# Fitting a nanobody to an acidic, partly oily surface

How does a binder cover a surface that mixes negative charge with grease? Carboxylates are costly to pull out of water without a polar partner, while nonpolar side chains need snug, oily company. This site on a DUF7661 domain-containing protein has both, with aspartates and glutamates lying beside tyrosines, leucines and a methionine.

Target sequence: MRFDIYRRLQLDIEREAGQWAVYQSVAGKRVRAGEIVIPADVAEDELAAYLDDLYHEMARPGDSVTRVA

Starting nanobody: EVQLVESGGGLVQPGGSLTLSCAASGFTFSDSYMAWYRQAPGKKRELVAGILRSGKASYMDSVKGRFTISRDNAKNSVYLQMNSLRAEDTAVYYCATYRLSPDPEQPFLLTILWGQGTLVTVSS

Modelled complex:
């Protein structure tokens, strides 16, 4: 799955061994975003809302987190 | 200045209960994700529970059904009610929130801001 954060960055989120794994692209390489921890009980359809809360400090009116892949 | 101050830790017997509190200041608490993390000796800090601005809670599997995270926006506080405590719950517990990095070279990097921690010891 891929999420767009306020049209400024994208994160890839995959289910790995029952846990959410979060990745971002750094210099063309897929890198684990280790500071971002999403509890396993967050459902797939709740991920956008969860990311919106984590990044809320940079949100402007009309900004949203959307799934793009 | 952002500050997170944990309290309520102590010594408790297995099967016991304890309530942790975190007083927050220096930011708009009602607009922030809040979490509890813990760190046992020799282990990495791990997420225990998180709570969204909406009040929706989420938990790591090992504490689900035993721990309850809650928030009181009027008091700028987040709580962790811990029931059915076990020896493996012994750790320093930290209140946490995410903040954007102040580094202009990394404008979208999230960092975690921590309190000083409060020790919970579950003696067996």
């Amino acid at each position: 799955m891929r999420f767009d954060i306020y049209r400024r960055l994208q994160l890839d989120i995959e289910r790995e061994a029952g846990q959410w794994a979060v990745y971002q692209s750094v210099a063309g390489k897929r890198v684990r975003a280790g500071e971002i921890v999403i509890p396993a009980d967050v459902a797939e359809d709740e991920l956008a809302a969860y990311l919106d809360d984590l990044y809320h400090e940079m949100a402007r009116p009309g900004d949203s987190v959307t799934r793009v892949a | 200045e952002v500050q997170l101050v944990e309290s309520g830790g102590g010594l408790v017997q297995p099967g016991g209960s304890l309530t942790l509190s975190c007083a927050a200041s220096g930011f708009t608490f009602s607009d922030s994700y809040m979490a509890w993390y813990r760190q046992a000796p020799g282990k990495k800090r791990e997420l225990v529970a998180g709570i969204l601005r909406s009040g929706k809670a989420s938990y790591m599997d090992s504490v689900k059904g035993r721990f309850t995270i809650s928030r009181d926006n009027a008091k700028n506080s987040v709580y962790l009610q811990m029931n059915s405590l076990r020896a493996e719950d012994t750790a320093v517990y930290y209140c946490a929130t995410y903040r954007l990095s102040p580094d202009p070279e990394q404008p979208f990097l999230l960092t975690i801001l921590w309190g000083q921690g409060t020790l919970v010891t579950v003696s067996s």

Every structure and binding outcome here is a computed prediction, and none comes from an assay. A script makes each design by editing the incumbent, the best binder so far. Numbering runs sequentially along each chain and follows no antibody scheme.

## Design 1

Q: Evaluate Leu110 to Pro with Ile112 to Pro: better binder, worse binder, or equivalent?

A: Equivalent, as predicted, so the starting nanobody remains the incumbent. In CDR3, Pro110 keeps leucine's contacts with target Ile36, Leu54 and Tyr55. Pro112 settles against target Glu35, which isoleucine only grazes. Gains and losses elsewhere may cancel out.

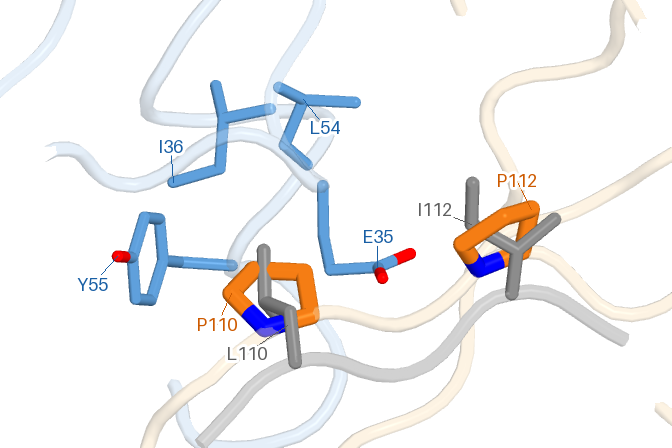
Leu110 to Pro and Ile112 to Pro, with old side chains gray, new ones orange, and target Glu35, Ile36, Leu54 and Tyr55 blue. The close-ups each come from a single predicted structure, whose polar contacts are dashed; some don't hold up in repeat predictions, and the text doesn't count them.

## Design 2

Q: Do Arg53 to Tyr, Tyr98 to Pro and Leu100 to Tyr make a better binder than the incumbent?

A: No, the prediction is a poorer one. In CDR2, position 53 loses its salt bridges to target Asp52 and Asp53. The CDR3 edits remove hydrogen bonds to target Glu35, Val37 and Glu57, and the nanobody shifts on the surface.

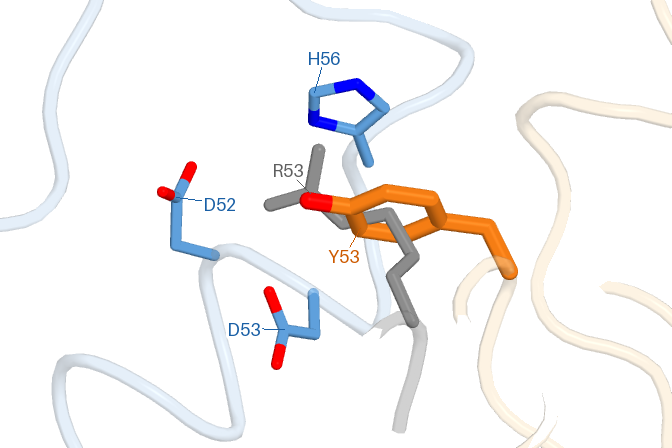
Arg53 to Tyr beside target Asp52, Asp53 and His56.

## Design 3

Q: With Leu52 to Met, Arg53 to Tyr and Arg99 to Phe, is binding tighter or looser?

A: Looser, in the model. Met52 preserves leucine's packing against target Tyr50 and Asp53, but the arginines' salt bridges to target Asp52, Asp53 and Glu57 vanish. Leaving those acids without their partners is the likely cost.

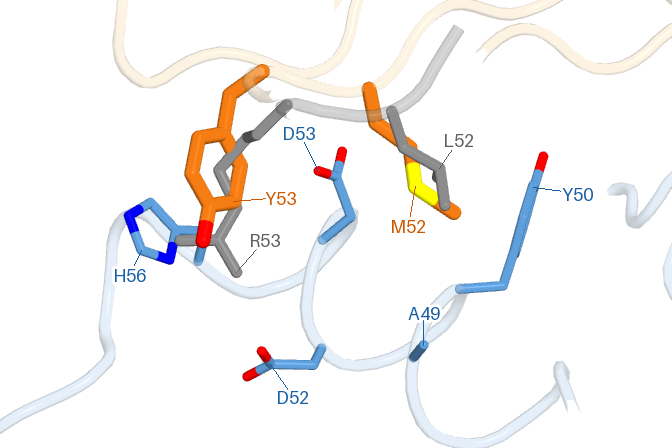
Arg53 to Tyr and Leu52 to Met near target Tyr50, Asp52, Asp53 and His56.

## Design 4

Q: How does a design with Arg53 to Ile, Lys56 to Arg and Phe108 to Trp rank?

A: Below the incumbent in predicted binding. Arg56 maintains the salt bridge to target Glu46, and Trp108 adds contacts with target Tyr6 and Tyr55. Losing Arg53's salt bridges plausibly outweighs that gain.

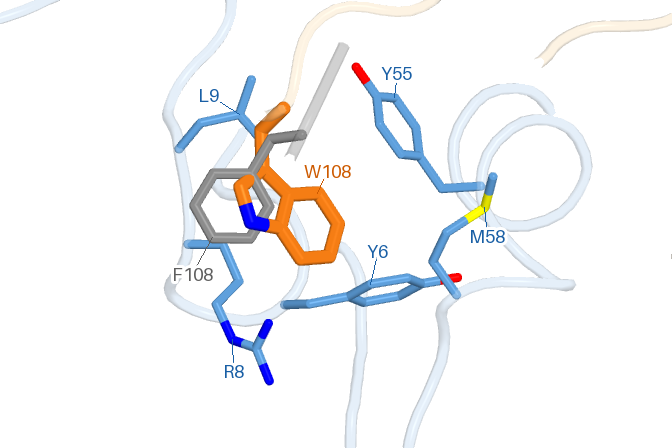
Phe108 to Trp among target Tyr6, Arg8, Leu9, Tyr55 and Met58.

## Design 5

Q: Evaluate Leu100 to Lys, Phe108 to Tyr and Leu109 to Gln: better, worse, or equivalent?

A: A better predicted binder, and all three CDR3 edits enter the incumbent. Lys100 retains the backbone hydrogen bond to target Glu57, Tyr108 loses touch with target Met58, and Gln109 only brushes the surface. Framework Met60 gains contact with target Pro39. Added positive charge may suit this acidic site, but the contacts offer no clear explanation.

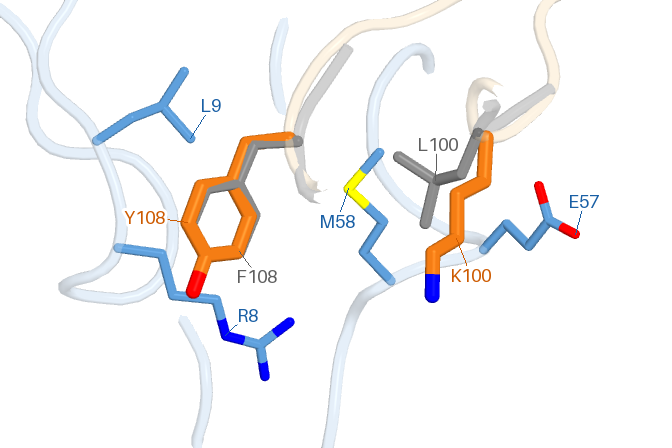
Phe108 to Tyr and Leu100 to Lys with target Arg8, Leu9, Glu57 and Met58.

## Design 6

Q: Is the Leu52 to Lys version a better binder than the new incumbent?

A: No, it is predicted to be poorer. Leucine lies against target Tyr50 and Asp53, whereas lysine keeps only Asp53 and forms no salt bridge. Even beside an acid, charge apparently cannot replace packing against the aromatic ring.

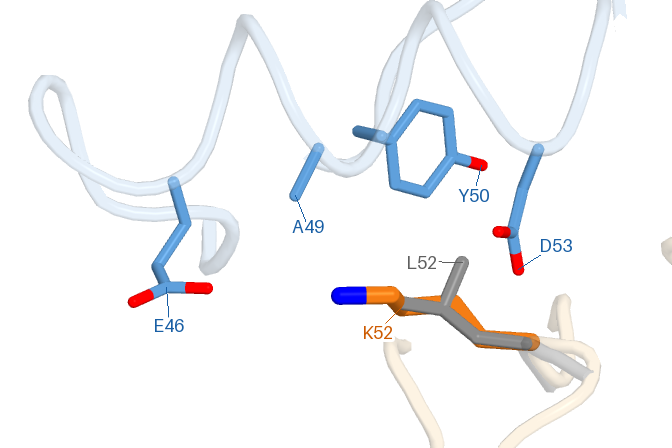
Leu52 to Lys near target Glu46, Ala49, Tyr50 and Asp53.

## Design 7

Q: Does Tyr98 to Lys tighten or loosen binding?

A: It loosens predicted binding. Lysine still reaches target Leu54 and the Glu35 backbone, but gives up the hydrogen bond to target Val37 and packing against Glu35 and Ile36. A rigid ring with a polar tip seems to fit this loop better.

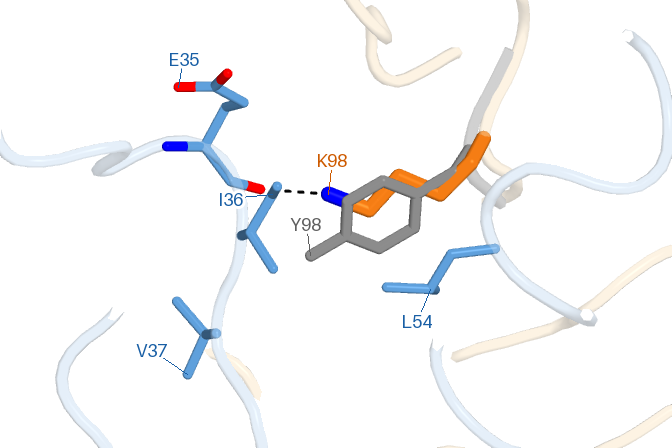
Tyr98 to Lys beside target Glu35, Ile36, Val37 and Leu54.

## Design 8

Q: Where does Leu52 to Tyr with Arg53 to His rank?

A: Below the incumbent in modelled binding. Tyr52 keeps leucine's partners. His53 hydrogen-bonds to target Asp53, but this mostly neutral side chain replaces neither salt bridge. Binder Tyr33 also loses its hydrogen bond to target Tyr50.

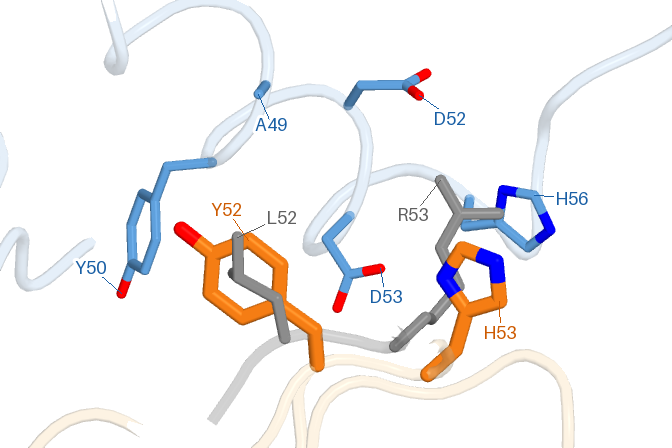
Arg53 to His and Leu52 to Tyr with target Tyr50, Asp52, Asp53 and His56.

## Design 9

Q: Evaluate Tyr33 to Arg with Ser58 to Ile: better, worse, or equivalent?

A: A far worse predicted binder. In CDR1, Arg33 still hydrogen-bonds to target Tyr50 but lacks tyrosine's packing against Tyr50 and Asp53. Ile58 extends from target Pro39 to Val42 and Tyr50, while neighbouring binder Tyr59 loses its backbone bond to target Asp41. Either edit could be responsible.

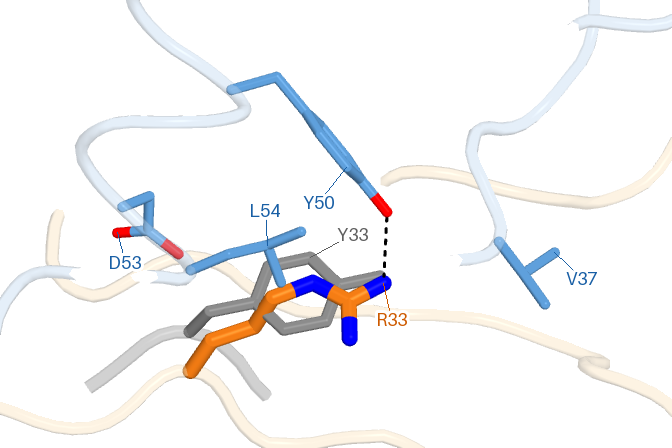
Tyr33 to Arg among target Val37, Tyr50, Asp53 and Leu54.

## Design 10

Q: Do Arg53 to Tyr and Ile112 to Leu improve on the incumbent?

A: No, computed binding is far poorer. Leu112 gains a backbone hydrogen bond to target Glu35. Tyr53 still rests against target Asp53 and His56, but cannot supply arginine's charge pairing, which probably matters more.

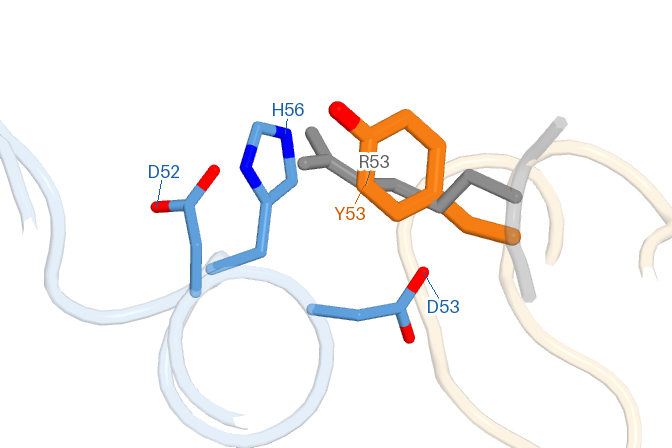
Arg53 to Tyr near target Asp52, Asp53 and His56.

## Design 11

Q: With Arg53 to Tyr and Tyr98 to Phe, does the nanobody hold more tightly or more loosely?

A: Far more loosely, by prediction. Position 53 again forfeits its salt bridges. Phe98 stays against target Leu54 but has no hydroxyl to bond with the backbone of target Glu35 and Val37.

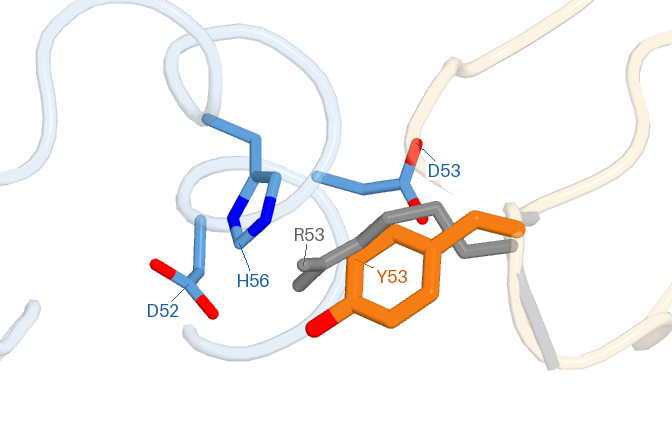
Arg53 to Tyr with target Asp52, Asp53 and His56.

## Design 12

Q: How should Tyr108 to Met rank against the incumbent?

A: Above it in predicted binding, so the edit is kept. Tyrosine contacts target Arg8 and Leu9, and methionine adds Ile5, Tyr55 and Met58. Its flexible, nonpolar chain probably follows this largely oily patch more closely. As the only edit, it earns the credit.

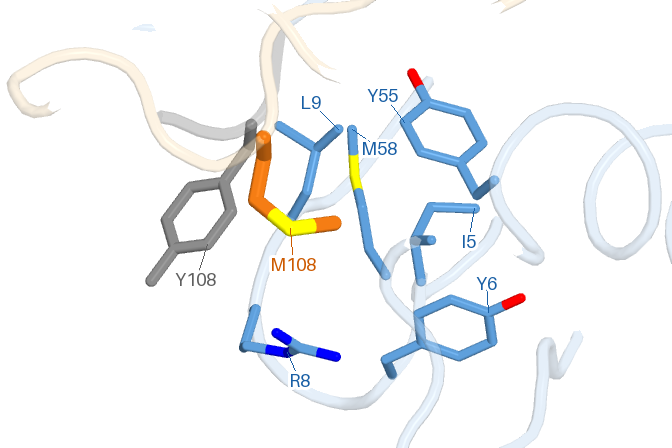
Tyr108 to Met among target Ile5, Arg8, Leu9, Tyr55 and Met58.

## Design 13

Q: Evaluate Ala57 to Gly with Thr111 to Ile: better, worse, or equivalent?

A: A better binder in the model, and both edits carry forward. Neither position, in CDR2 and CDR3 respectively, holds a lasting contact with the target before or after. An effect on loop shape is possible, but contacts do not explain the gain.

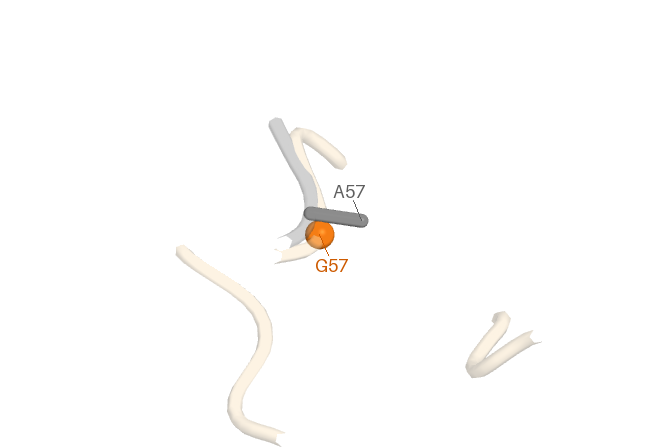
Ala57 to Gly, with no target residue near enough to draw.

## Design 14

Q: Do Lys100 to Phe and Ile112 to Val make a better binder?

A: No, the prediction is far poorer. Phe100 adds contact with target Tyr55 but loses the backbone hydrogen bond to target Glu57 and removes a positive charge beside it. Binder Leu110 also slips off target Leu54 and Met58. Val112, like isoleucine, merely skims target Glu35.

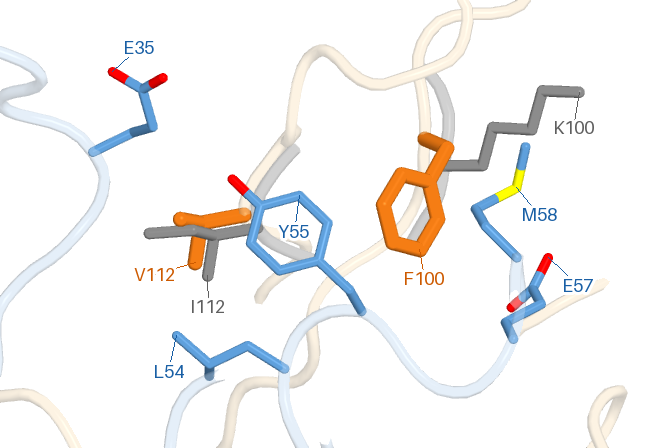
Lys100 to Phe and Ile112 to Val with target Glu35, Tyr55, Glu57 and Met58.

## Design 15

Q: Is binding tighter or looser with Tyr33 to His and Gln109 to Asn?

A: Looser, as computed. His33 keeps tyrosine's contacts and adds a hydrogen bond to target Asp53, while Asn109 stays peripheral. The cost may be indirect: binder Tyr98 loses its bond to target Glu35, and binder Leu110 parts from target Ile36.

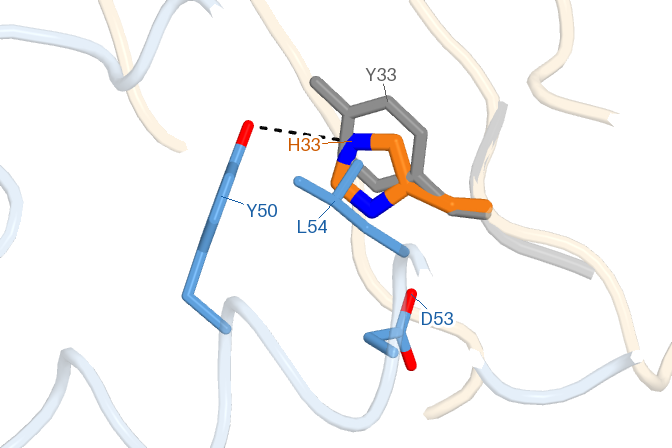
Tyr33 to His beside target Tyr50, Asp53 and Leu54.

## Design 16

Q: Where does a design with Leu52 to Phe, Tyr98 to Phe and Pro107 to Gly rank?

A: Far below the incumbent in predicted binding. Phe52 loses contact with target Asp53, and Phe98 drops the hydrogen bond to target Glu35. Gly107, like proline, hardly meets target Met58, though it may make CDR3 floppier.

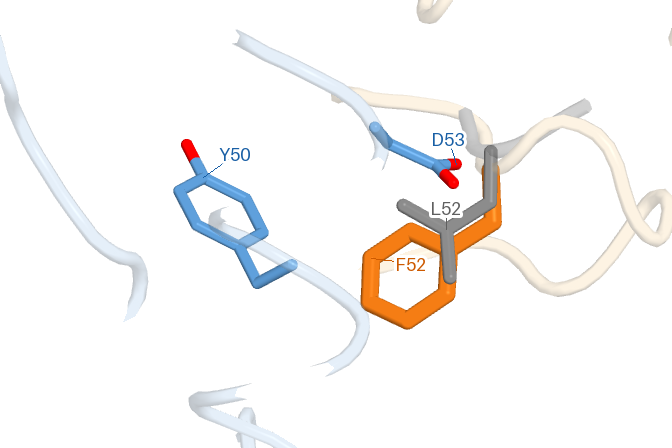
Leu52 to Phe beside target Tyr50 and Asp53.

## What this target wants

The best overall is design 13, predicted to bind far better than the start. It carries Ala57 to Gly, Leu100 to Lys, Phe108 to Met (by way of Tyr), Leu109 to Gln and Thr111 to Ile.

Final sequence: EVQLVESGGGLVQPGGSLTLSCAASGFTFSDSYMAWYRQAPGKKRELVAGILRSGKGSYMDSVKGRFTISRDNAKNSVYLQMNSLRAEDTAVYYCATYRKSPDPEQPMQLIILWGQGTLVTVSS

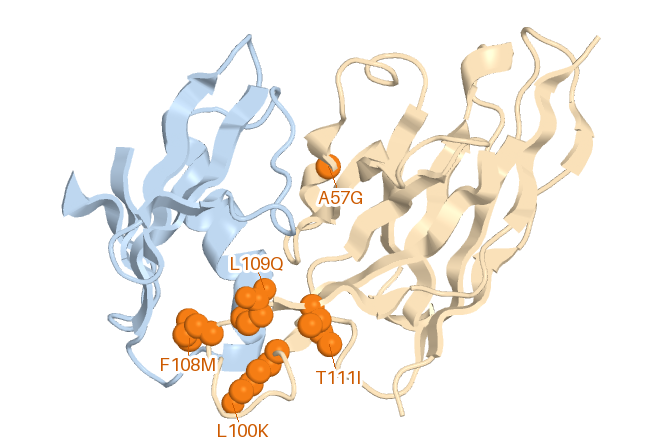
The final complex, with the target pale blue, the binder pale orange and side chains that differ from the start as orange spheres.

The predictions favor positive charges placed against the target's acids: binder Arg53 at Asp52 and Asp53, Arg99 and Lys100 at Glu57, Lys56 at Glu46, and Lys64 at Asp41. Every design replacing Arg53 fares worse, although none changes it alone.

Between those charges, they favor nonpolar chains at binder Leu52, Met108 and Leu110, and tyrosines that both pack and hydrogen-bond at binder positions 33 and 98. They argue directly against lysine at 52 or 98 and, through combined edits, against removing Tyr98's hydroxyl or trading the binder's charges at 53, 99 and 100 for aromatic rings.